An arginine-rich helical surface beside exposed hydrophobic side chains poses a mixed problem: a binder has to accommodate positive charge while covering nonpolar surface. Here that site belonged to a methylated-DNA-protein-cysteine methyltransferase related protein from an unclassified Pseudoxanthomonas, and the binder was a nanobody. All structures were computed, so read every effect on binding as a prediction.

Target sequence: MAQDLSTPESRAQAILSAIRAVPAGQVAGYGEIARRAGLPGRARLVAQVLRKYGAPDLPWYRILLSSGQIAFPEGSKGYREQSQRLRAEGVKVVKGKVIGQKAAPSVDEQIWGPG

Starting nanobody: QVQLVESGGGLVQAGGSLRLSCAASGNTFGLRVMGWYRQTPGSQRELVATIDLDDDDDAGNTNYVDSVKGRFTISGDNAKNTVYLQMSSLKPEDTAVYYCNLKLLGLFGFPDLNYWGQGTQVTVSS

Backbone model:
């Protein structure tokens, strides 16, 4: 379905909807969220939307780097919070990387290359 | 761990130019504001210039301290996690240690994180 993504508000809503669609116990990369929102190549915009429009019930912690790494730097408050929330949903996190679980389905591997 | 590597400092005569570079490595994904600060002996570190590397709706936003406007230009290369400071019309009062800074803007109630380079000396002789 084609969306009207011509305004910042419409782009933000598409991104928020894509984030909310990630189920508990699953994860997705920032670039994958952007792609699902109809905005391929706009991974940084996902972060901007999370900063500007984040809400307590938004599952921001399910969003990772495409490598499976937690997006916050090791040692930060965000790193600890994201790890704790993922573990509470049964996601295995070791040294900031989600393991034993593929990133959410439909990741476009061609944008990021094989792997 | 996040690391910042500065280069390009040195000795230059008044009226001359230098180009500083700062490359960030490690886990720097996020909303990045990078910049340059400088410090002379006996003074506090002062802001020189900043650039917001991740403003998708504009070419990066820049900010300068008044004393360098029109003489210094900050620019960034998002793909290389690198910021540059082109310094022109240098004056002896520009002599300082120049420090690169990376600020990762906190998402949703988390604090901003600041990382600093070790500094590079710029000396402007008269």
């Amino acid at each position: 379905m084609a969306q009207d993504l011509s305004t910042p508000e419409s782009r933000a809503q598409a991104i928020l909807s894509a984030i909310r669609a990630v189920p508990a116990g699953q994860v997705a990369g920032y670039g994958e969220i952007a792609r699902r929102a109809g905005l391929p190549g706009r991974a940084r915009l996902v972060a901007q939307v999370l900063r500007k429009y984040g809400a307590p019930d938004l599952p921001w912690y399910r969003i990772l780097l495409s490598s499976g790494q937690i997006a916050f730097p090791e040692g930060s408050k965000g790193y600890r919070e994201q790890s704790q929330r993922l573990r509470a949903e049964g996601v295995k996190v070791v040294k900031g990387k989600v393991i034993g679980q593929k990133a959410a389905p439909s990741v476009d591997e061609q944008i990021w290359g094989p792997g | 761990q996040v690391q910042l590597v500065e280069s390009g400092g040195g000795l230059v005569q008044a009226g001359g130019s230098l180009r500083l570079s700062c490359a960030a490595s490690g886990n720097t994904f996020g909303l990045r504001v990078m910049g340059w600060y400088r410090q002379t002996p006996g003074s506090q570190r002062e802001l020189v210039a900043t650039i917001d590397l991740d403003d998708d709706d504009d070419a990066g936003n820049t900010n300068y301290v008044d004393s360098v406007k029109g003489r210094f230009t900050i620019s960034g290369d998002n793909a290389k996690n690198t910021v540059y400071l082109q310094m022109s019309s240098l004056k002896p009062e520009d002599t300082a240690v120049y420090y690169c800074n990376l600020k990762l803007l906190g998402l949703f109630g988390f604090p901003d994180l600041n990382y600093w380079g070790q500094g590079t000396q710029v000396t402007v002789s008269s």

Numbering runs sequentially along each chain, without an antibody scheme. Mutations were always in the nanobody, and the parent sequence means the best design up to that point.

The first design, p.Phe110Tyr in CDR3, ranked lower than the starting sequence. Phenylalanine had nestled among target Trp60, Phe72, Lys77, Gly78 and Glu81. Tyrosine could not be placed reliably, so a poorly accommodated hydroxyl is only a guess.

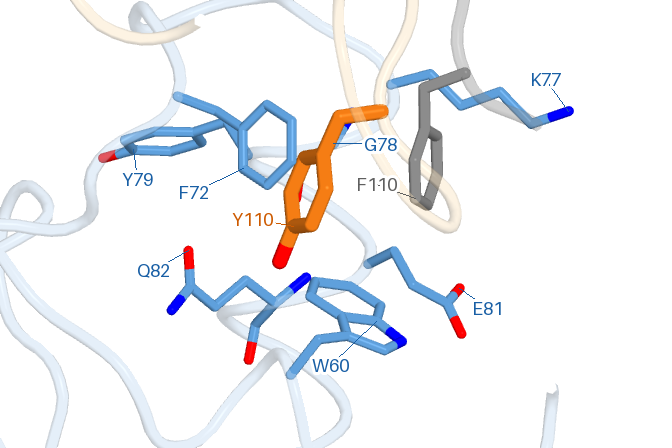
The p.Phe110Tyr variant is overlaid on the earlier pose near target Trp60, Phe72 and Glu81, with the old side chain gray, the new orange and target residues blue. The close-ups each come from a single predicted structure, whose polar contacts are dashed; the text goes by what most predictions agree on, which may be fewer bonds.

With p.Leu31Tyr in CDR1, the ranking was essentially unchanged, and leucine stayed. It had touched target Ala47, Gln48 and Arg51. In a different pose, tyrosine lay against target Tyr30, Ala43, Arg44 and Ala47 and hydrogen-bonded to the Arg44 backbone, apparently an even trade.

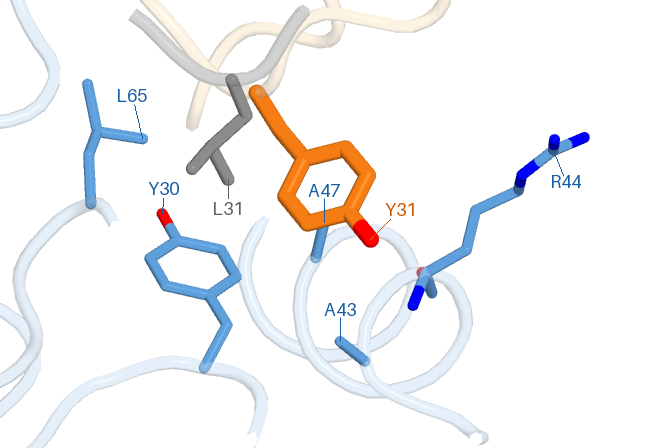
The p.Leu31Tyr site is shown near target Tyr30, Arg44 and Ala47, with the old binder overlaid on the new pose.

The CDR3 mutation p.Phe108Val improved the modelled interface and was kept. Phenylalanine had covered target Gly54, Ala55, Pro56 and Trp60. Valine retained Gly54 and Trp60, touched target Leu50 and formed a backbone-to-backbone hydrogen bond with it. Removing the ring may have let the main chain approach more closely.

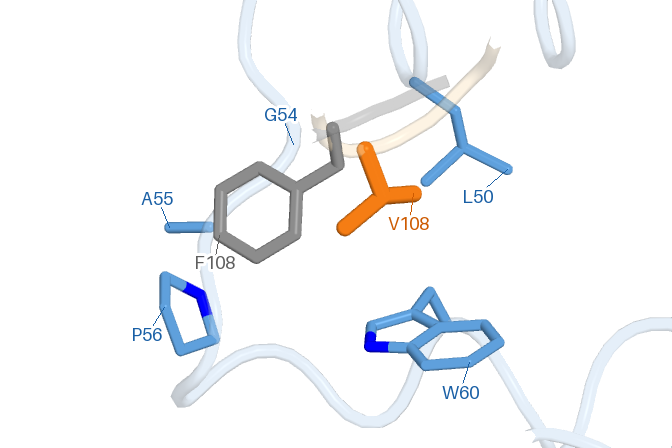
Target Leu50, Gly54, Pro56 and Trp60 surround p.Phe108Val.

Next, p.Phe29Trp in CDR1 ranked higher and entered the parent sequence. Phenylalanine had touched only target Leu65 in the preceding model, whereas the broader indole also reached Tyr30, Arg44, Ala47 and Ala71, plausibly burying more surface. Binder Thr28 and Asn81 also met target Trp112.

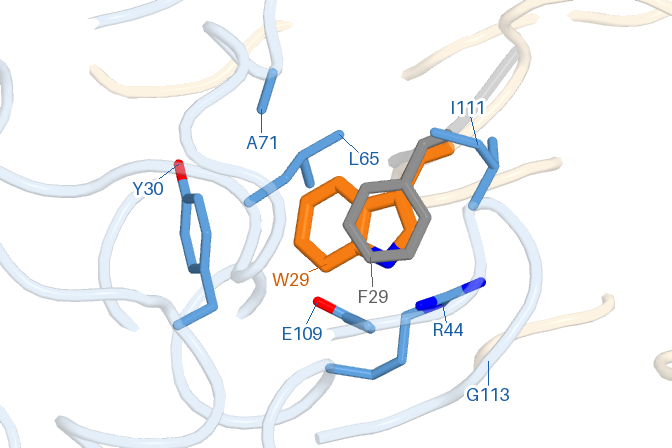
The p.Phe29Trp mutation appears with target Tyr30, Arg44, Leu65 and Ala71.

The modelled interface improved with p.Asp54Arg in CDR2, which was carried forward. Aspartate's salt bridge and packing with target Arg44 disappeared, leaving the backbone hydrogen bond to target Gln48, so local contacts did not explain the gain. Elsewhere, binder Asn27 gained hydrogen bonds to the backbone of target Ile70, Ala71 and Phe72, while the target Trp112 contacts lapsed.

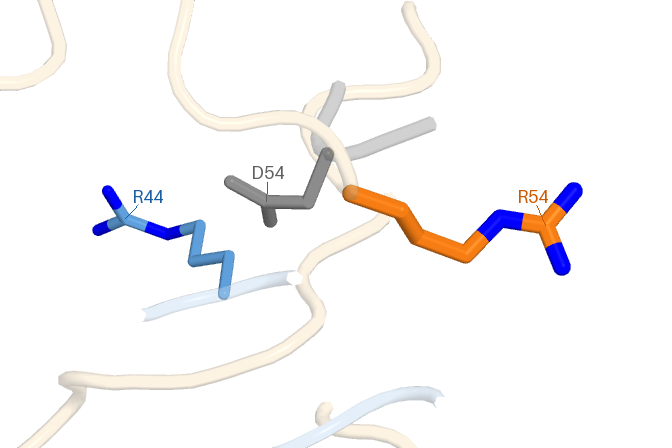
Target Arg44 is drawn beside p.Asp54Arg.

A design carrying p.Gly30Arg in CDR1 ranked far lower. Arginine kept glycine's backbone hydrogen bond to target Arg44 and leaned on Ala43 and Arg44, but binder Trp29 lost those same partners. Competition for space, or added positive charge beside an arginine, may have been responsible.

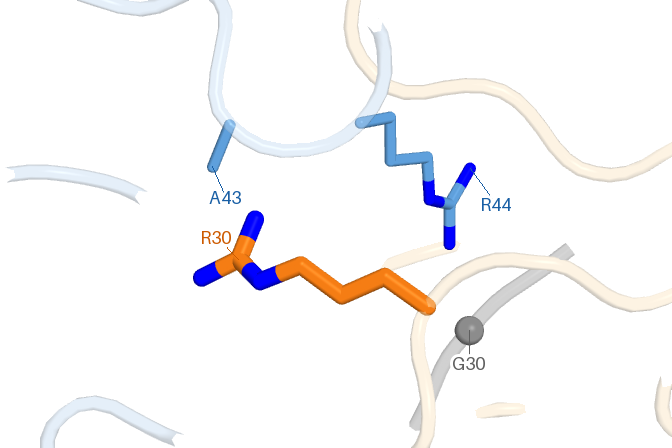
The p.Gly30Arg mutation is shown with target Ala43 and Arg44.

With p.Trp29Phe/p.Gly109Phe/p.Asn114Asp, the modelled interface deteriorated. The smaller ring at 29 kept target Tyr30 and Leu65 and reached Glu109, but gave up Ala43, Arg44 and Ala47. In CDR3, Phe109 found target Pro56 and Trp60 where glycine had no stable partner, while position 114 stayed unengaged. No single mutation could be blamed.

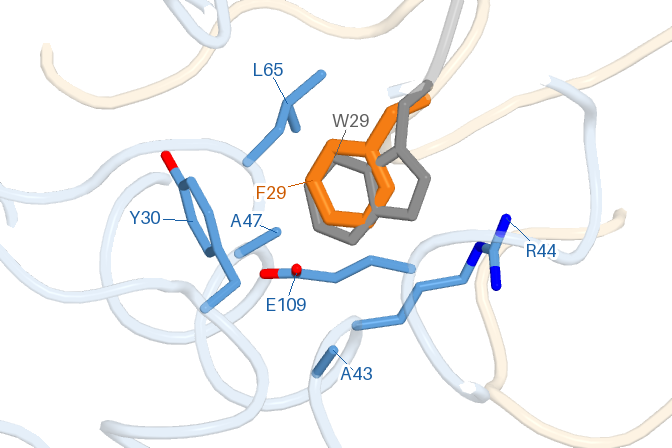
The p.Trp29Phe mutation is drawn with target Tyr30, Arg44, Leu65 and Glu109.

The combination p.Asp55Gly/p.Asp56Ser/p.Leu105Phe ranked much lower. In CDR2, Asp55 had hydrogen-bonded to target Gln48, and Asp56 had rested against target Arg42 and Arg44, bonding to the latter's backbone. Their replacements only grazed the target in a shifted pose, while CDR3 Phe105 preserved leucine's contact with target Arg51. Losing carboxylates beside a basic surface was a likely cause, though not isolated.

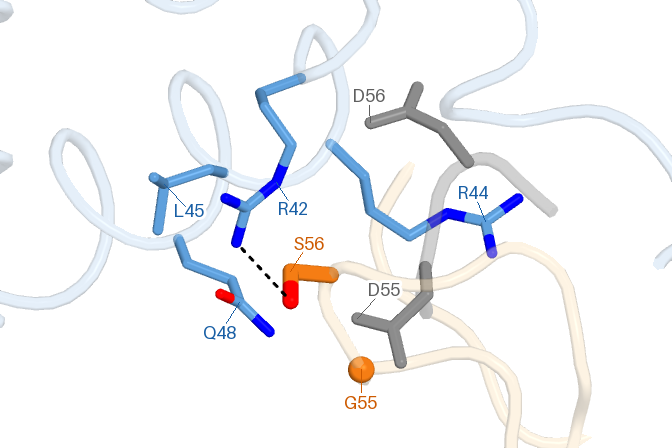
Target Arg42, Arg44 and Gln48 accompany p.Asp55Gly/p.Asp56Ser, with the old binder overlaid on the new pose.

The combination p.Trp29Phe/p.Gly30Leu/p.Met34Tyr, all in CDR1, ranked higher and became the parent sequence. Leu30 kept the backbone hydrogen bond to target Arg44 and covered Tyr30, Arg44, Ala47 and Leu65, much of tryptophan's former territory. Phe29 now lay across target Leu65, Ala71, Phe72 and Pro73, although binder Asn27 lost its bonds to the backbone there. Position 34 made no lasting contact before or after. Sharing the surface between neighbouring hydrophobic residues may have helped, but the credit belongs to the whole set.

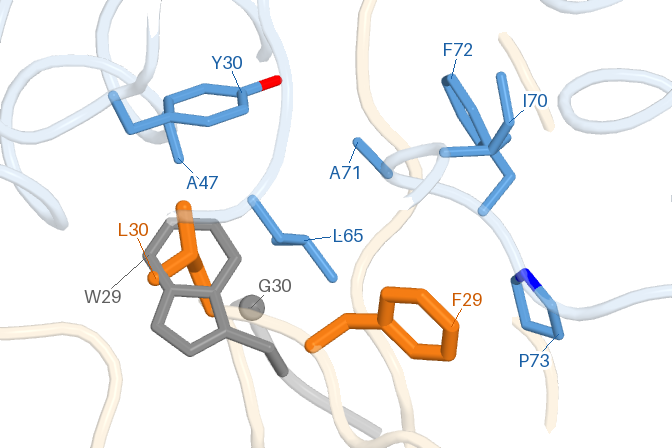
The p.Trp29Phe/p.Gly30Leu pair appears with target Tyr30, Ala47, Leu65, Phe72 and Pro73.

Under p.Leu31Arg/p.Asp55Glu/p.Leu113Ile, which spanned all three CDRs, the modelled interface deteriorated sharply. Arg31 kept target Gln48 but replaced leucine's packing against Ala47 and Arg51 with a like charge near Arg51. Glu55 lay against target Arg44 and Gln48, making backbone hydrogen bonds to Arg42 and Gln48, and Ile113 still touched target Pro73. The pose shifted, and binder Phe29 left target Phe72 and Pro73. Charge repulsion was one possible contributor.

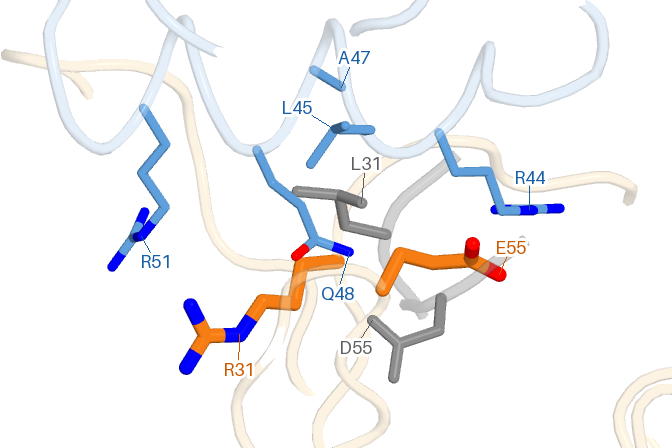
Target Arg44, Ala47, Gln48 and Arg51 are shown around p.Leu31Arg/p.Asp55Glu.

On its own, p.Asp55Val ranked far below the parent sequence. Valine's side chain cannot reproduce aspartate's hydrogen bond to target Gln48, and it scarcely reached that residue. Binder Phe29 also lost target Phe72 and Pro73, suggesting that the polar contact helped seat the neighbouring loop.

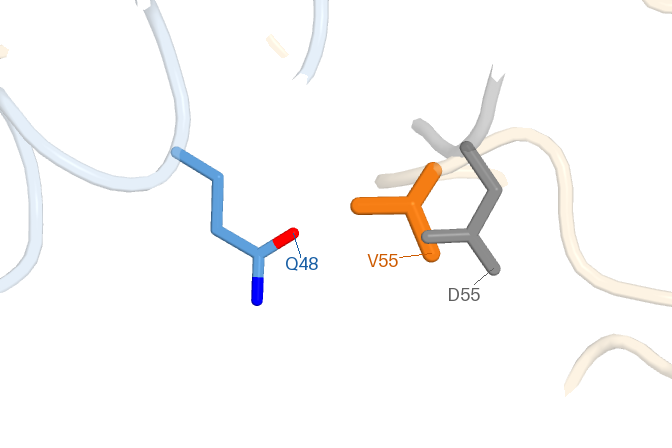
The p.Asp55Val mutation is drawn beside target Gln48.

The p.Leu31Ala design ranked much lower. Leucine's contacts with target Ala47, Gln48 and Arg51 gave way, in a shifted pose, to a backbone hydrogen bond to Arg44 and contact with Ile111. Since tyrosine had been tolerated earlier, this position seemed to need uncharged bulk.

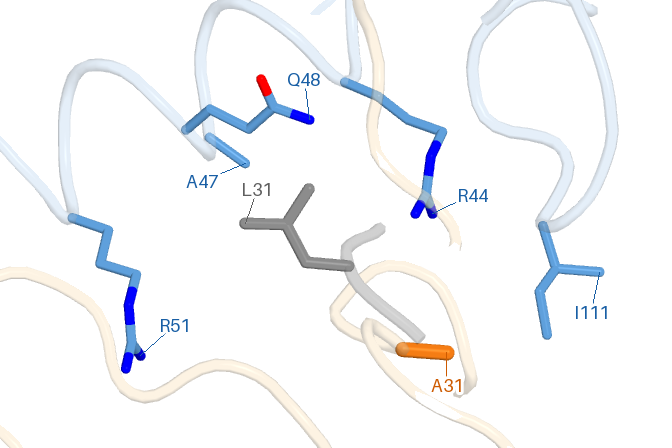
Target Arg44, Ala47, Gln48, Arg51 and Ile111 frame p.Leu31Ala.

After p.Arg54Phe, the modelled interface deteriorated. The backbone hydrogen bond to target Gln48 survived, but the packing that arginine had by then acquired against that residue did not. Removing a like charge near target Arg51 evidently did not compensate, perhaps because a flexible polar chain suited this spot better than a ring.

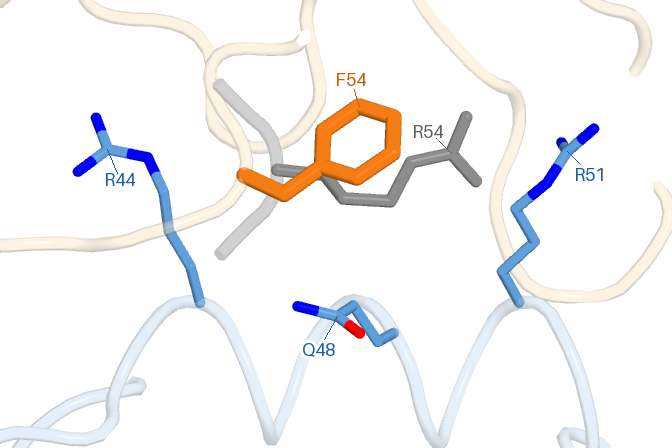
The p.Arg54Phe mutation appears with target Arg44, Gln48 and Arg51.

The p.Val108Lys design ranked about level with the parent sequence, so valine stayed. Lysine kept the main-chain bond to target Leu50 and the Gly54 contact, exchanging Trp60 for Arg51. That fitted the idea that the backbone bond mattered more here than a particular side chain.

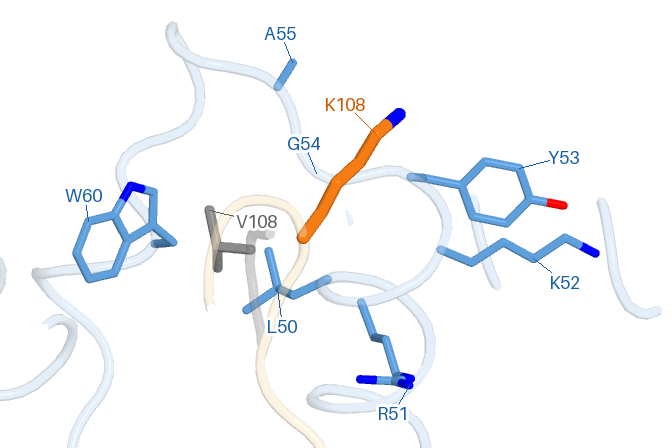
Target Leu50, Arg51, Gly54 and Trp60 are drawn around p.Val108Lys.

With p.Asp112Glu in CDR3, the modelled interface deteriorated severely. Aspartate had formed a salt bridge with target Arg51, whereas glutamate held no persistent contact, and binder Phe29 lost target Phe72 and Pro73. The charge was the same, so the extra methylene probably spoiled the geometry.

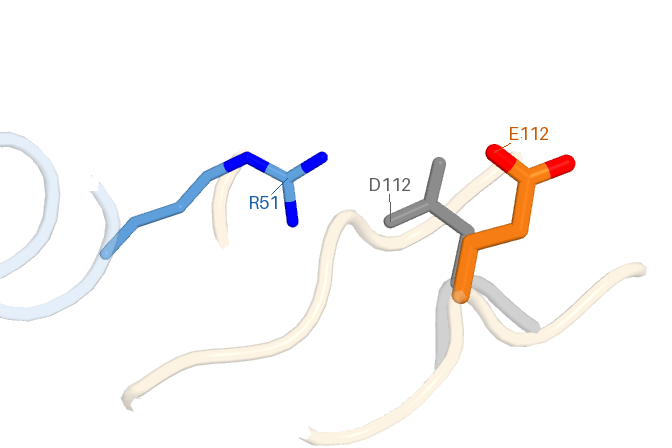
The p.Asp112Glu mutation is shown beside target Arg51.

The best design overall was p.Gly30Leu/p.Met34Tyr/p.Asp54Arg/p.Phe108Val, with position 29 back at phenylalanine. It ranked far higher than the start, and its interface was confidently predicted.

Final nanobody: QVQLVESGGGLVQAGGSLRLSCAASGNTFLLRVYGWYRQTPGSQRELVATIDLRDDDDAGNTNYVDSVKGRFTISGDNAKNTVYLQMSSLKPEDTAVYYCNLKLLGLVGFPDLNYWGQGTQVTVSS

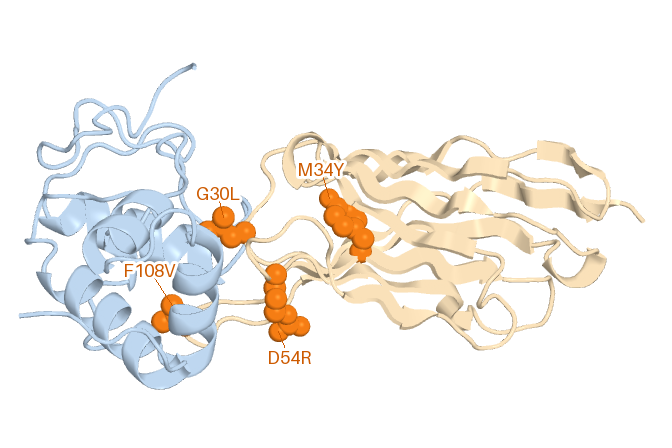
The whole final complex shows the target in pale blue, the binder in pale orange and side chains differing from the start as orange spheres.

For this target, the predictions favored a hydrophobic CDR1, with binder Phe29, Leu30 and Leu31 spanning the surface from target Pro73 to the helix bearing Ala47. In CDR2 they favored Arg54 and Asp55 at target Gln48, with Asp56 beside target Arg42. In CDR3 they favored valine or lysine at 108, with its backbone bonded to target Leu50, along with Phe110 against target Trp60 and Phe72, and Asp112 paired with target Arg51. They argued against arginine at binder position 30, alanine at 31, phenylalanine at 54, valine at 55, tyrosine at 110 and glutamate at 112. Even on this basic surface, the placement of an acid appeared to matter more than overall negative charge.